# Designing a minibinder against a Toprim domain

A tyrosine on one of the target's helices was the most distinctive residue of this site, surrounded by lysines, aspartates and a patch of aliphatic side chains. The target was a Toprim domain-containing protein, possibly a single domain of it, and the binder was a 75-residue miniprotein.

Target sequence: MFHLGVVDNPYPGHEGYKGKLVIPYITPSGVVDLRFRSIRGEDPKYIGLPGAKTTMFNAQVVLTANGYICVTEGEIDCITVAAKTGHPAVGIPGANNWKPYYTKILDDFDTVIVLADGDSPGLEFGKKISRELGNVNIIQMPEGHDVNSIVLQEGSGWLDERIRKCFVR

Starting binder: MKYRILVYLDGILLTGAKLKKKKKEITLEEVKEKAKELLKEVKEEEGDDFDPDDFPVVIPEEGKNRFIVYFNKKR

The predicted pose of the binder on its target:
Amino acid sequence: MFHLGVVDNPYPGHEGYKGKLVIPYITPSGVVDLRFRSIRGEDPKYIGLPGAKTTMFNAQVVLTANGYICVTEGEIDCITVAAKTGHPAVGIPGANNWKPYYTKILDDFDTVIVLADGDSPGLEFGKKISRELGNVNIIQMPEGHDVNSIVLQEGSGWLDERIRKCFVR
Amino acid sequence: MKYRILVYLDGILLTGAKLKKKKKEITLEEVKEKAKELLKEVKEEEGDDFDPDDFPVVIPEEGKNRFIVYFNKKR
């Protein structure tokens, strides 16, 4: 459960958050961060709380995932994978926010499946992770798509089929 | 024997390790020491100056050969 919301009546000094999607980072200890995403195409696309450092989104799924895990660029794609396909997934909130020590969280899985945006930065994100982990499969989305948009267009079965192909037998 | 450590700081999963130990079971003290070492690596990578508390909670998950270690920052 991801508990998404929209900021409707911000307090004074928080007017810049109005109308944005609220993405809470939920842990067993409670909500540890909030990120805000523009819904109407305004820049910047994402903003965070002042002074907050980025962390891996949905990281607690690491405790229950077995054998494989998906990695996405950003929170929305992660939510799409988890909610629409049921596969375990974590999100990196912006490709620039990958931390080398995340490899030590992910290196126990037989396969790490990077679901990369369908552009050059998306491919570079997957390649960076593949250089740091020895067990990566990269599924790049079709040109111009991210995970969320391709699932909206083609349905979750499209993505599910491609994820399952990473389980070689 | 292979085992896994996952390390949390202030409720956030930050890092971990996969280690081998051939014949001897790892002790809780060895888990705590390894977890402190892993946090030091994160601290150095981030350029942070936090100090973790001295008494982390260690949760063994025997069926998974895994330990979960919870630190909080000193206030």

Nothing was measured in a laboratory: every structure was computed, and each effect was judged from a model's score for the interface.

At the start, the binder's first helix and second strand met that tyrosine, target Tyr101. Binder Leu13 lay against target Ala59, Val62 and Ile105, while binder Arg4 and Lys18 paired with target Asp107 and Asp108, respectively. Each trial altered the best design so far, called the parent. All changes were to the binder.

## Trial 1: p.Arg66His and p.Tyr70Arg

Binder Arg66, in a loop, packed against target Leu63 and hydrogen-bonded to its backbone. Tyr70, on the fourth strand, had no steady contact. Predicted affinity increased, and the variant became the parent.

His66 kept only the packing, and Arg70 stayed out of contact. Elsewhere, binder Leu6 reached target Leu63 and binder Leu14 reached target Tyr101. Binder Arg4 gained a bond to the target Val62 backbone but lost contacts with Lys104, Ile105 and Asp107. The new hydrophobic packing may have helped, though neither change could be credited alone.

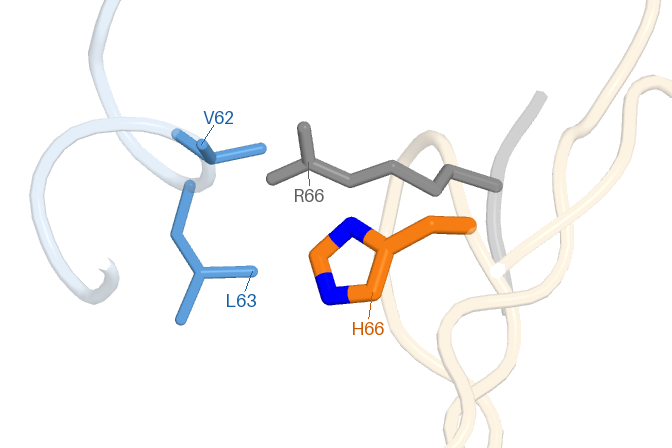
The p.Arg66His change near target Val62 and Leu63, with the old side chain gray, the new one orange and target residues blue. Only one of the repeated predictions is pictured each time, with dashes for its possible hydrogen bonds; the description keeps to bonds found in a majority of the models.

## Trial 2: p.Thr15Trp

Binder Thr15, on the second strand, packed against target Tyr101 and hydrogen-bonded to its backbone. The change was predicted to be severely damaging and was discarded. The model could not place the variant reliably, perhaps because an indole was too large for this close approach.

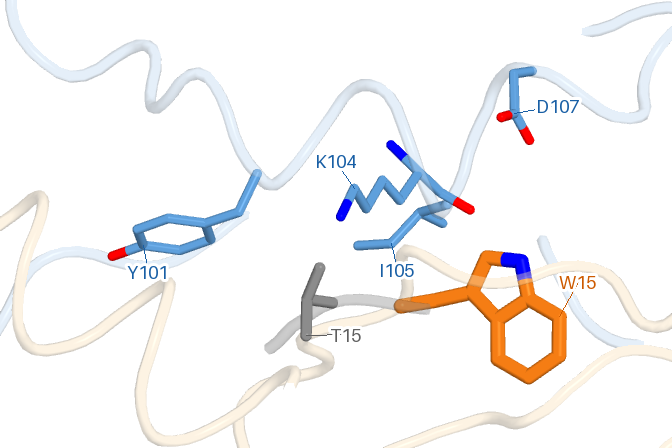
The p.Thr15Trp variant overlaid on the parent's pose, beside target Tyr101, Lys104, Ile105 and Asp107.

## Trial 3: p.Thr15Trp and p.His66Phe

Binder Thr15 still contacted target Tyr101, and binder His66 rested on target Leu63. Predicted affinity fell sharply, and the parent stayed. No dependable pose emerged. Since Trp15 alone had done the same, little could be learned about Phe66.

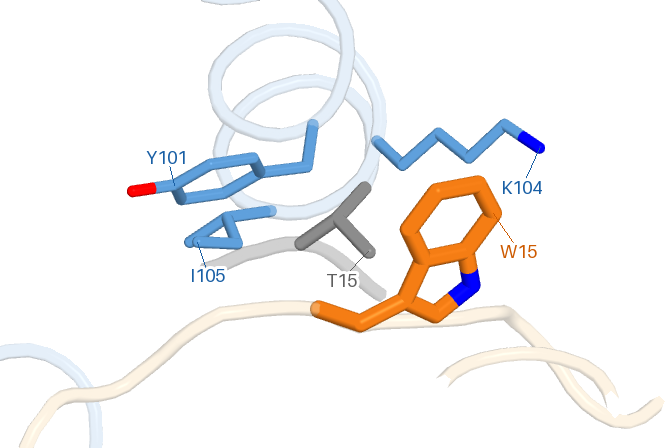
The p.Thr15Trp change with target Tyr101, Lys104 and Ile105.

## Trial 4: p.Thr15Trp and p.Val42Tyr

Binder Thr15 and the first helix's Val42 both packed against target Tyr101. The pair was far inferior by the score and was dropped. The binding mode was uncertain, and Tyr42 evidently did not offset the likely crowding from Trp15.

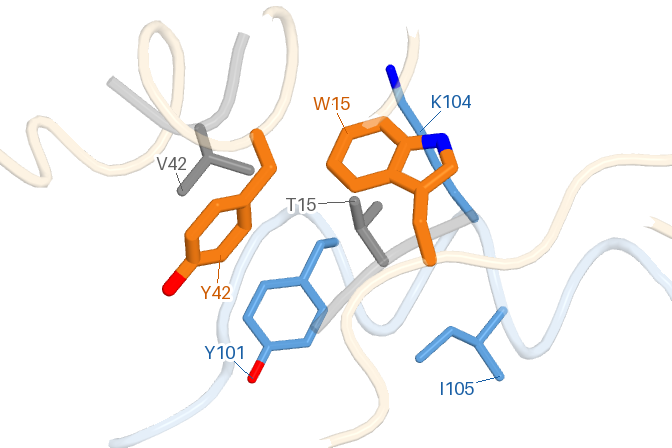
The p.Thr15Trp and p.Val42Tyr changes around target Tyr101, Lys104 and Ile105.

## Trial 5: p.Ile12Gln and p.Val42Trp

Binder Ile12, on the second strand, touched target Val32 and Thr55, while binder Val42 touched target Tyr101. Predicted affinity was much lower, so neither change was kept. The complex could not be modelled confidently. Trp42 may have crowded the tyrosine, or polar Gln12 may have suited its neighbours poorly.

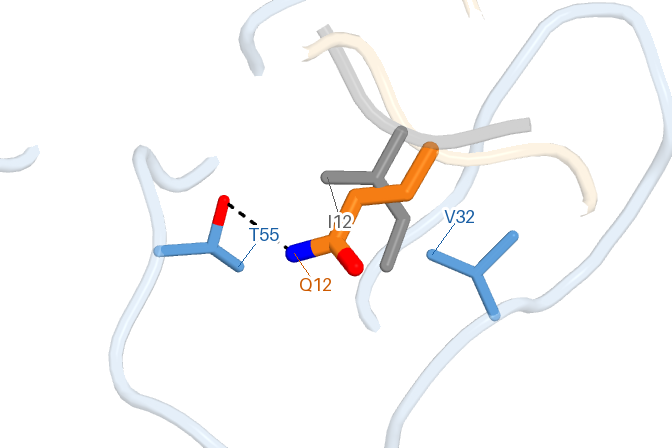
The p.Ile12Gln change beside target Val32 and Thr55.

## Trial 6: p.Arg4Lys

On the first strand, binder Arg4 bonded to the backbone of target Val62 and packed against Asp108. This change was predicted to be beneficial and was carried forward. Lys4 gave up the backbone bond but added a salt bridge to Asp108, suggesting that its amine met the carboxylate better in this parent.

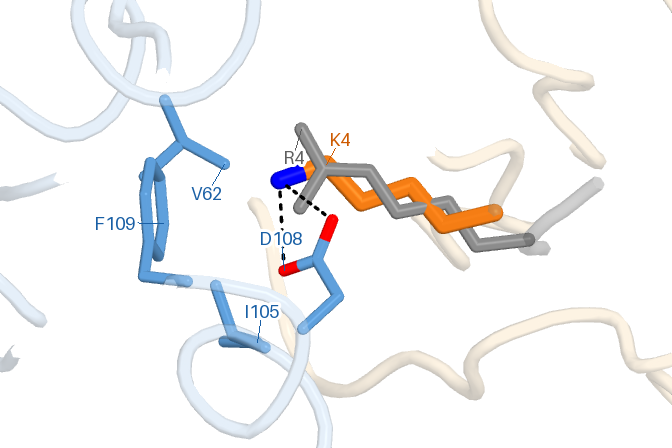
The p.Arg4Lys change among target Val62, Ile105, Asp108 and Phe109.

## Trial 7: p.Gly16Ala

Binder Gly16, on the second strand, only grazed target Lys104 and Ile105. The added methyl was predicted to be strongly deleterious and was rejected. No reliable pose remained, and the parent's light contacts did not explain so large an effect.

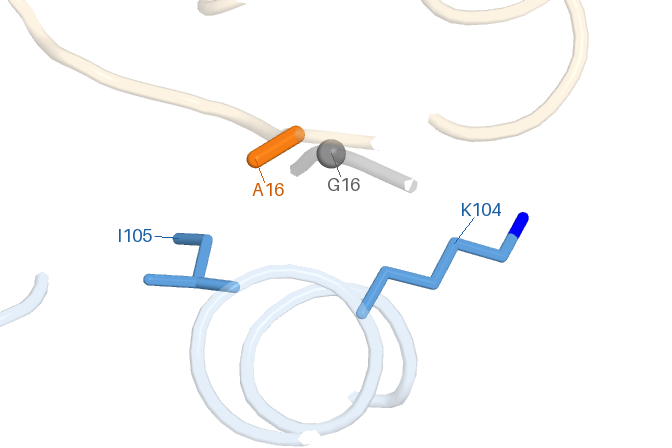
The p.Gly16Ala change next to target Lys104 and Ile105.

## Trial 8: p.Tyr8Glu, p.Val42Ile, p.Glu45Asp and p.Ile68Asp

Binder Tyr8 and Ile68, both on strands, brushed target Leu63. On the helix, binder Val42 and Glu45 packed against target Tyr101, with Glu45 also reaching Pro100. Predicted affinity decreased steeply, and the set was discarded. The model found no convincing placement. Acids replacing hydrophobic strand residues may have disturbed the fold or the approach to Leu63, but no change was isolated.

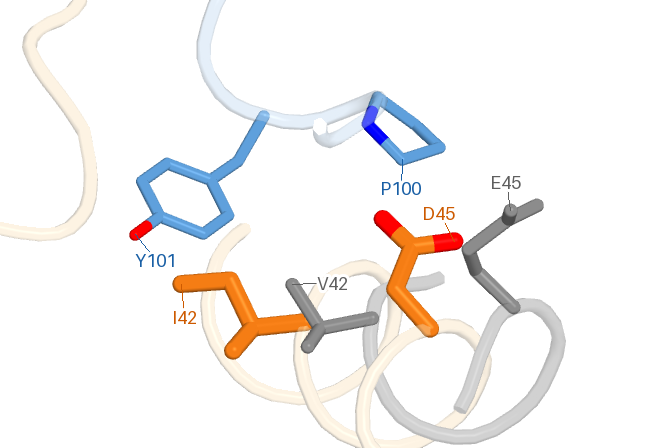
The p.Glu45Asp and p.Val42Ile changes near target Pro100 and Tyr101.

## Trial 9: p.Met1Ile, p.Thr15Tyr, p.Ala17Leu and p.Lys18Arg

Binder Met1 had no steady contact. Along the second strand, Thr15 met target Tyr101, Ala17 skimmed target Lys104, and Lys18 lay against target Asp107 and Asp108. By the score, the variant was greatly inferior, and the parent stood. Its pose was unresolved. Another large ring at position 15 was a plausible cause, although the other changes could have contributed.

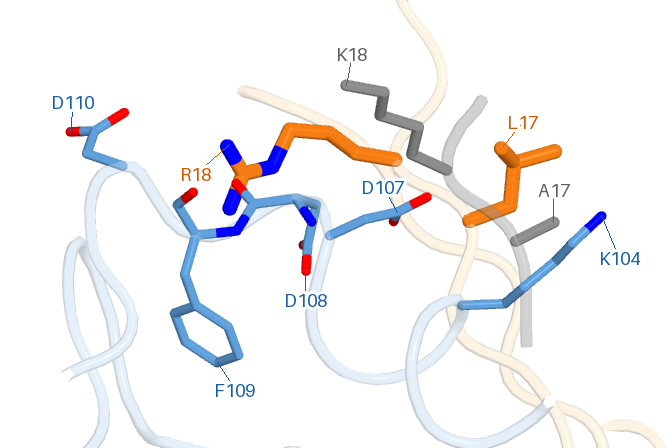
The p.Lys18Arg and p.Ala17Leu changes overlaid on the parent's pose, near target Lys104, Asp107 and Asp108.

## Trial 10: p.Lys4Arg, p.Ile12Gly, p.Gly16Ala and p.Glu45Tyr

Binder Lys4 paired with target Asp108, and Ile12 packed against target Val32 and Thr55. Binder Gly16 grazed target Lys104 and Ile105, and Glu45 covered target Pro100 and Tyr101. The combination was predicted to be advantageous and became the parent.

Arg4 traded the salt bridge for a bond to the Ile105 backbone, Gly12 kept only faint contact, Ala16 packed against Ile105, and Tyr45 lay on Pro100 and Tyr101. Binder Leu14 gained target Lys53, while binder Leu6 lost target Val62. An aromatic ring plausibly suited the proline and tyrosine. Ala16, predicted to be deleterious alone, was accommodated here, so its effect apparently depended on the accompanying changes.

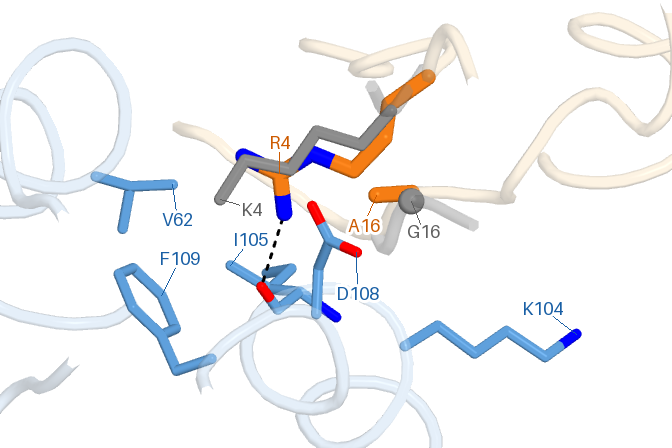
The p.Lys4Arg and p.Gly16Ala changes with target Val62, Lys104, Ile105 and Asp108.

## Trial 11: p.Arg4Lys and p.Leu6Phe

Binder Arg4 contacted target Asp108 and the Ile105 backbone, while Leu6, on the same strand, touched target Leu63. Predicted affinity was higher, and both changes were kept.

Lys4 formed salt bridges with Asp107 and Asp108 and bonded to the backbones of Lys104 and Ile105. Phe6 spanned Val62 and Leu63, while binder Lys18 stopped packing against Asp108. Better charge pairing and wider hydrophobic cover may both have contributed.

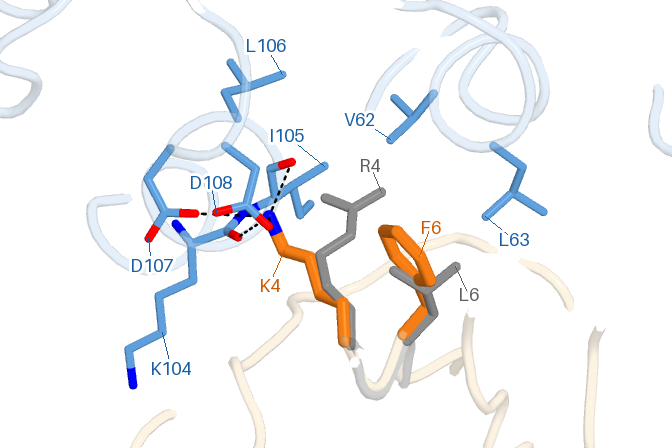
The p.Arg4Lys and p.Leu6Phe changes facing target Val62, Leu63, Lys104, Ile105, Asp107 and Asp108.

## Trial 12: p.Tyr8Met and p.Glu46Lys

Binder Tyr8 lightly touched target Leu63. Helical Glu46 formed salt bridges with target Lys53 and Lys99, and both packed against and hydrogen-bonded to Tyr101. The pair was predicted to be highly damaging and was rejected. No trustworthy pose resulted. Placing a positive charge between lysines was the likelier cause, though Met8 was not tested separately.

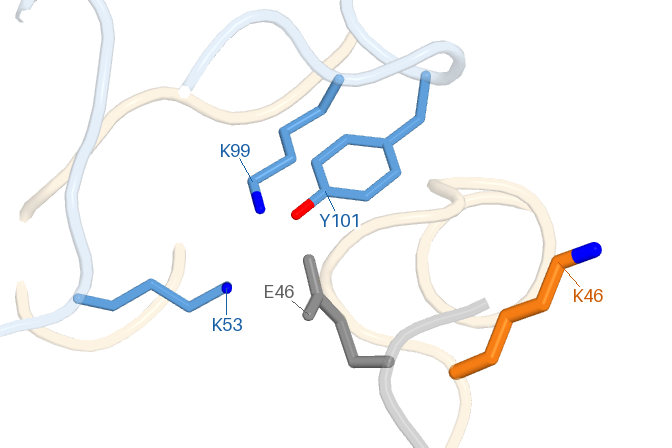
The p.Glu46Lys change overlaid on the parent's pose, among target Lys53, Lys99 and Tyr101.

## Trial 13: p.Lys4Tyr and p.His66Phe

Binder Lys4 engaged target Asp107, Asp108 and the nearby backbone, while His66 lay on target Leu63. Predicted affinity dropped heavily, and the parent was retained.

The binder shifted. Tyr4 packed against Leu63 and Ile105, Phe66 against Pro28 and Leu63, and binder Tyr8 bonded to target Thr27 and Ser29. Binder contacts with Val62, Lys53 and Ala59 were lost. The new contacts apparently could not replace these and the Lys4 salt bridges.

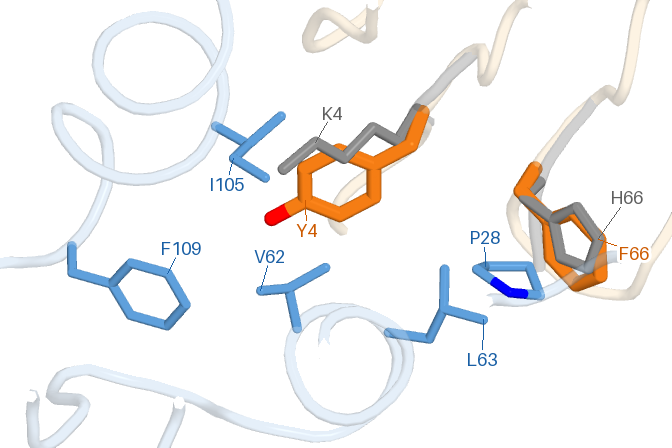
The p.Lys4Tyr and p.His66Phe changes, with the parent overlaid on the new pose, near target Pro28, Val62, Leu63 and Ile105.

## Trial 14: p.Leu14Asp and p.Ala16Met

Binder Leu14 packed against target Lys53 and Tyr101, and Ala16 against target Ile105. The variant scored as markedly inferior and was set aside. Its placement was uncertain. Aspartate may have removed useful hydrophobic cover, or methionine may have overfilled a tight space.

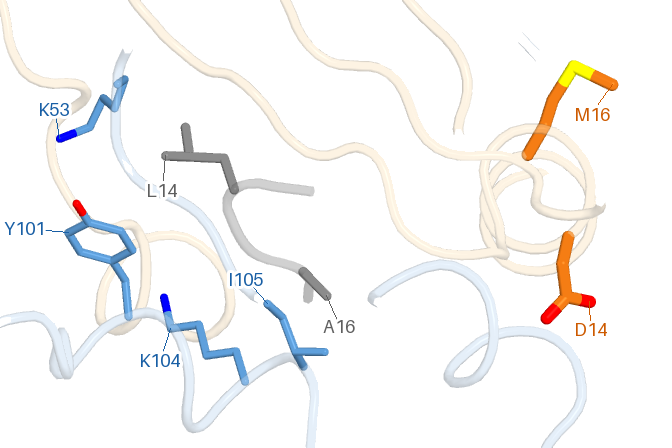
The p.Ala16Met and p.Leu14Asp changes overlaid on the parent's pose, with target Lys53, Tyr101, Lys104 and Ile105.

## Trial 15: p.Ile68Leu

Binder Ile68, on the fourth strand, made only glancing contact with target Leu63. The change was predicted to be neutral, and the parent stayed. Leu68 had no steady contact, suggesting that the original touch mattered little.

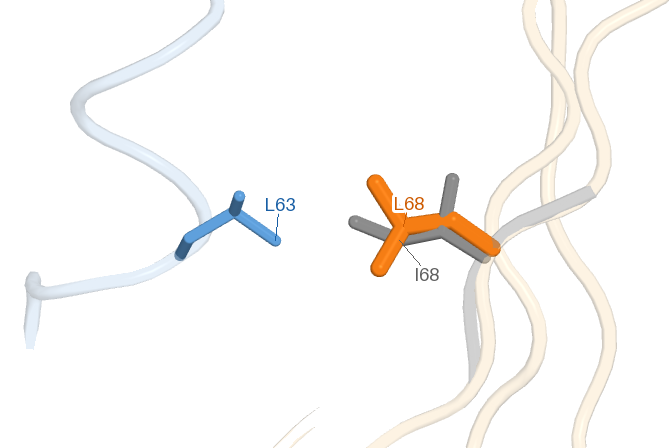
The p.Ile68Leu change near target Leu63.

## The final design

The best design came from trial 11. It differed from the start by p.Arg4Lys, p.Leu6Phe, p.Ile12Gly, p.Gly16Ala, p.Glu45Tyr, p.Arg66His and p.Tyr70Arg. Its interface was confidently modelled, and its predicted affinity was far higher than the starting binder's.

Final binder: MKYKIFVYLDGGLLTAAKLKKKKKEITLEEVKEKAKELLKEVKEYEGDDFDPDDFPVVIPEEGKNHFIVRFNKKR

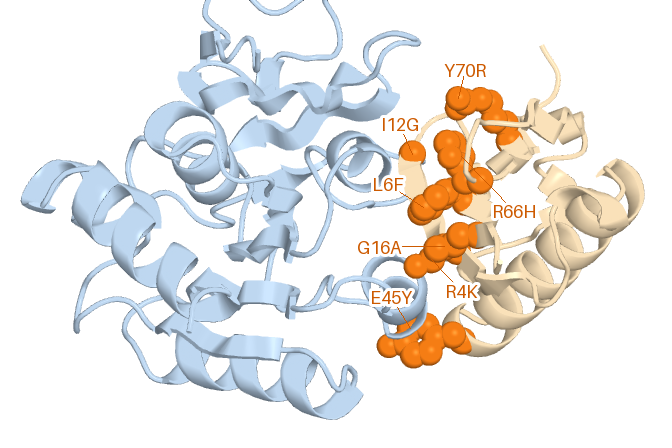
The final complex, with the target pale blue, the binder pale orange and side chains differing from the start as orange spheres.

## What this target wanted from a binder

The predictions favored enclosing target Tyr101 with binder Leu14, Thr15, Val42 and Tyr45, keeping position 15 small. They also favored hydrophobic cover for target Val62, Leu63 and Ile105, supplied by binder Phe6, Leu13 and Ala16, although alanine was favored only in combination.

Around these patches, the best model matched charges: binder Lys4 faced target Asp107 and Asp108, binder Glu46 faced target Lys53 and Lys99, and binder Glu41 faced target Lys104.

The clearest thing to avoid was tryptophan at binder position 15. On weaker evidence from combined changes, the predictions also disfavored large rings at 42, bulk at 16, acids on the hydrophobic strand positions, and loss of the positive charge at 4 or the negative charge at 46.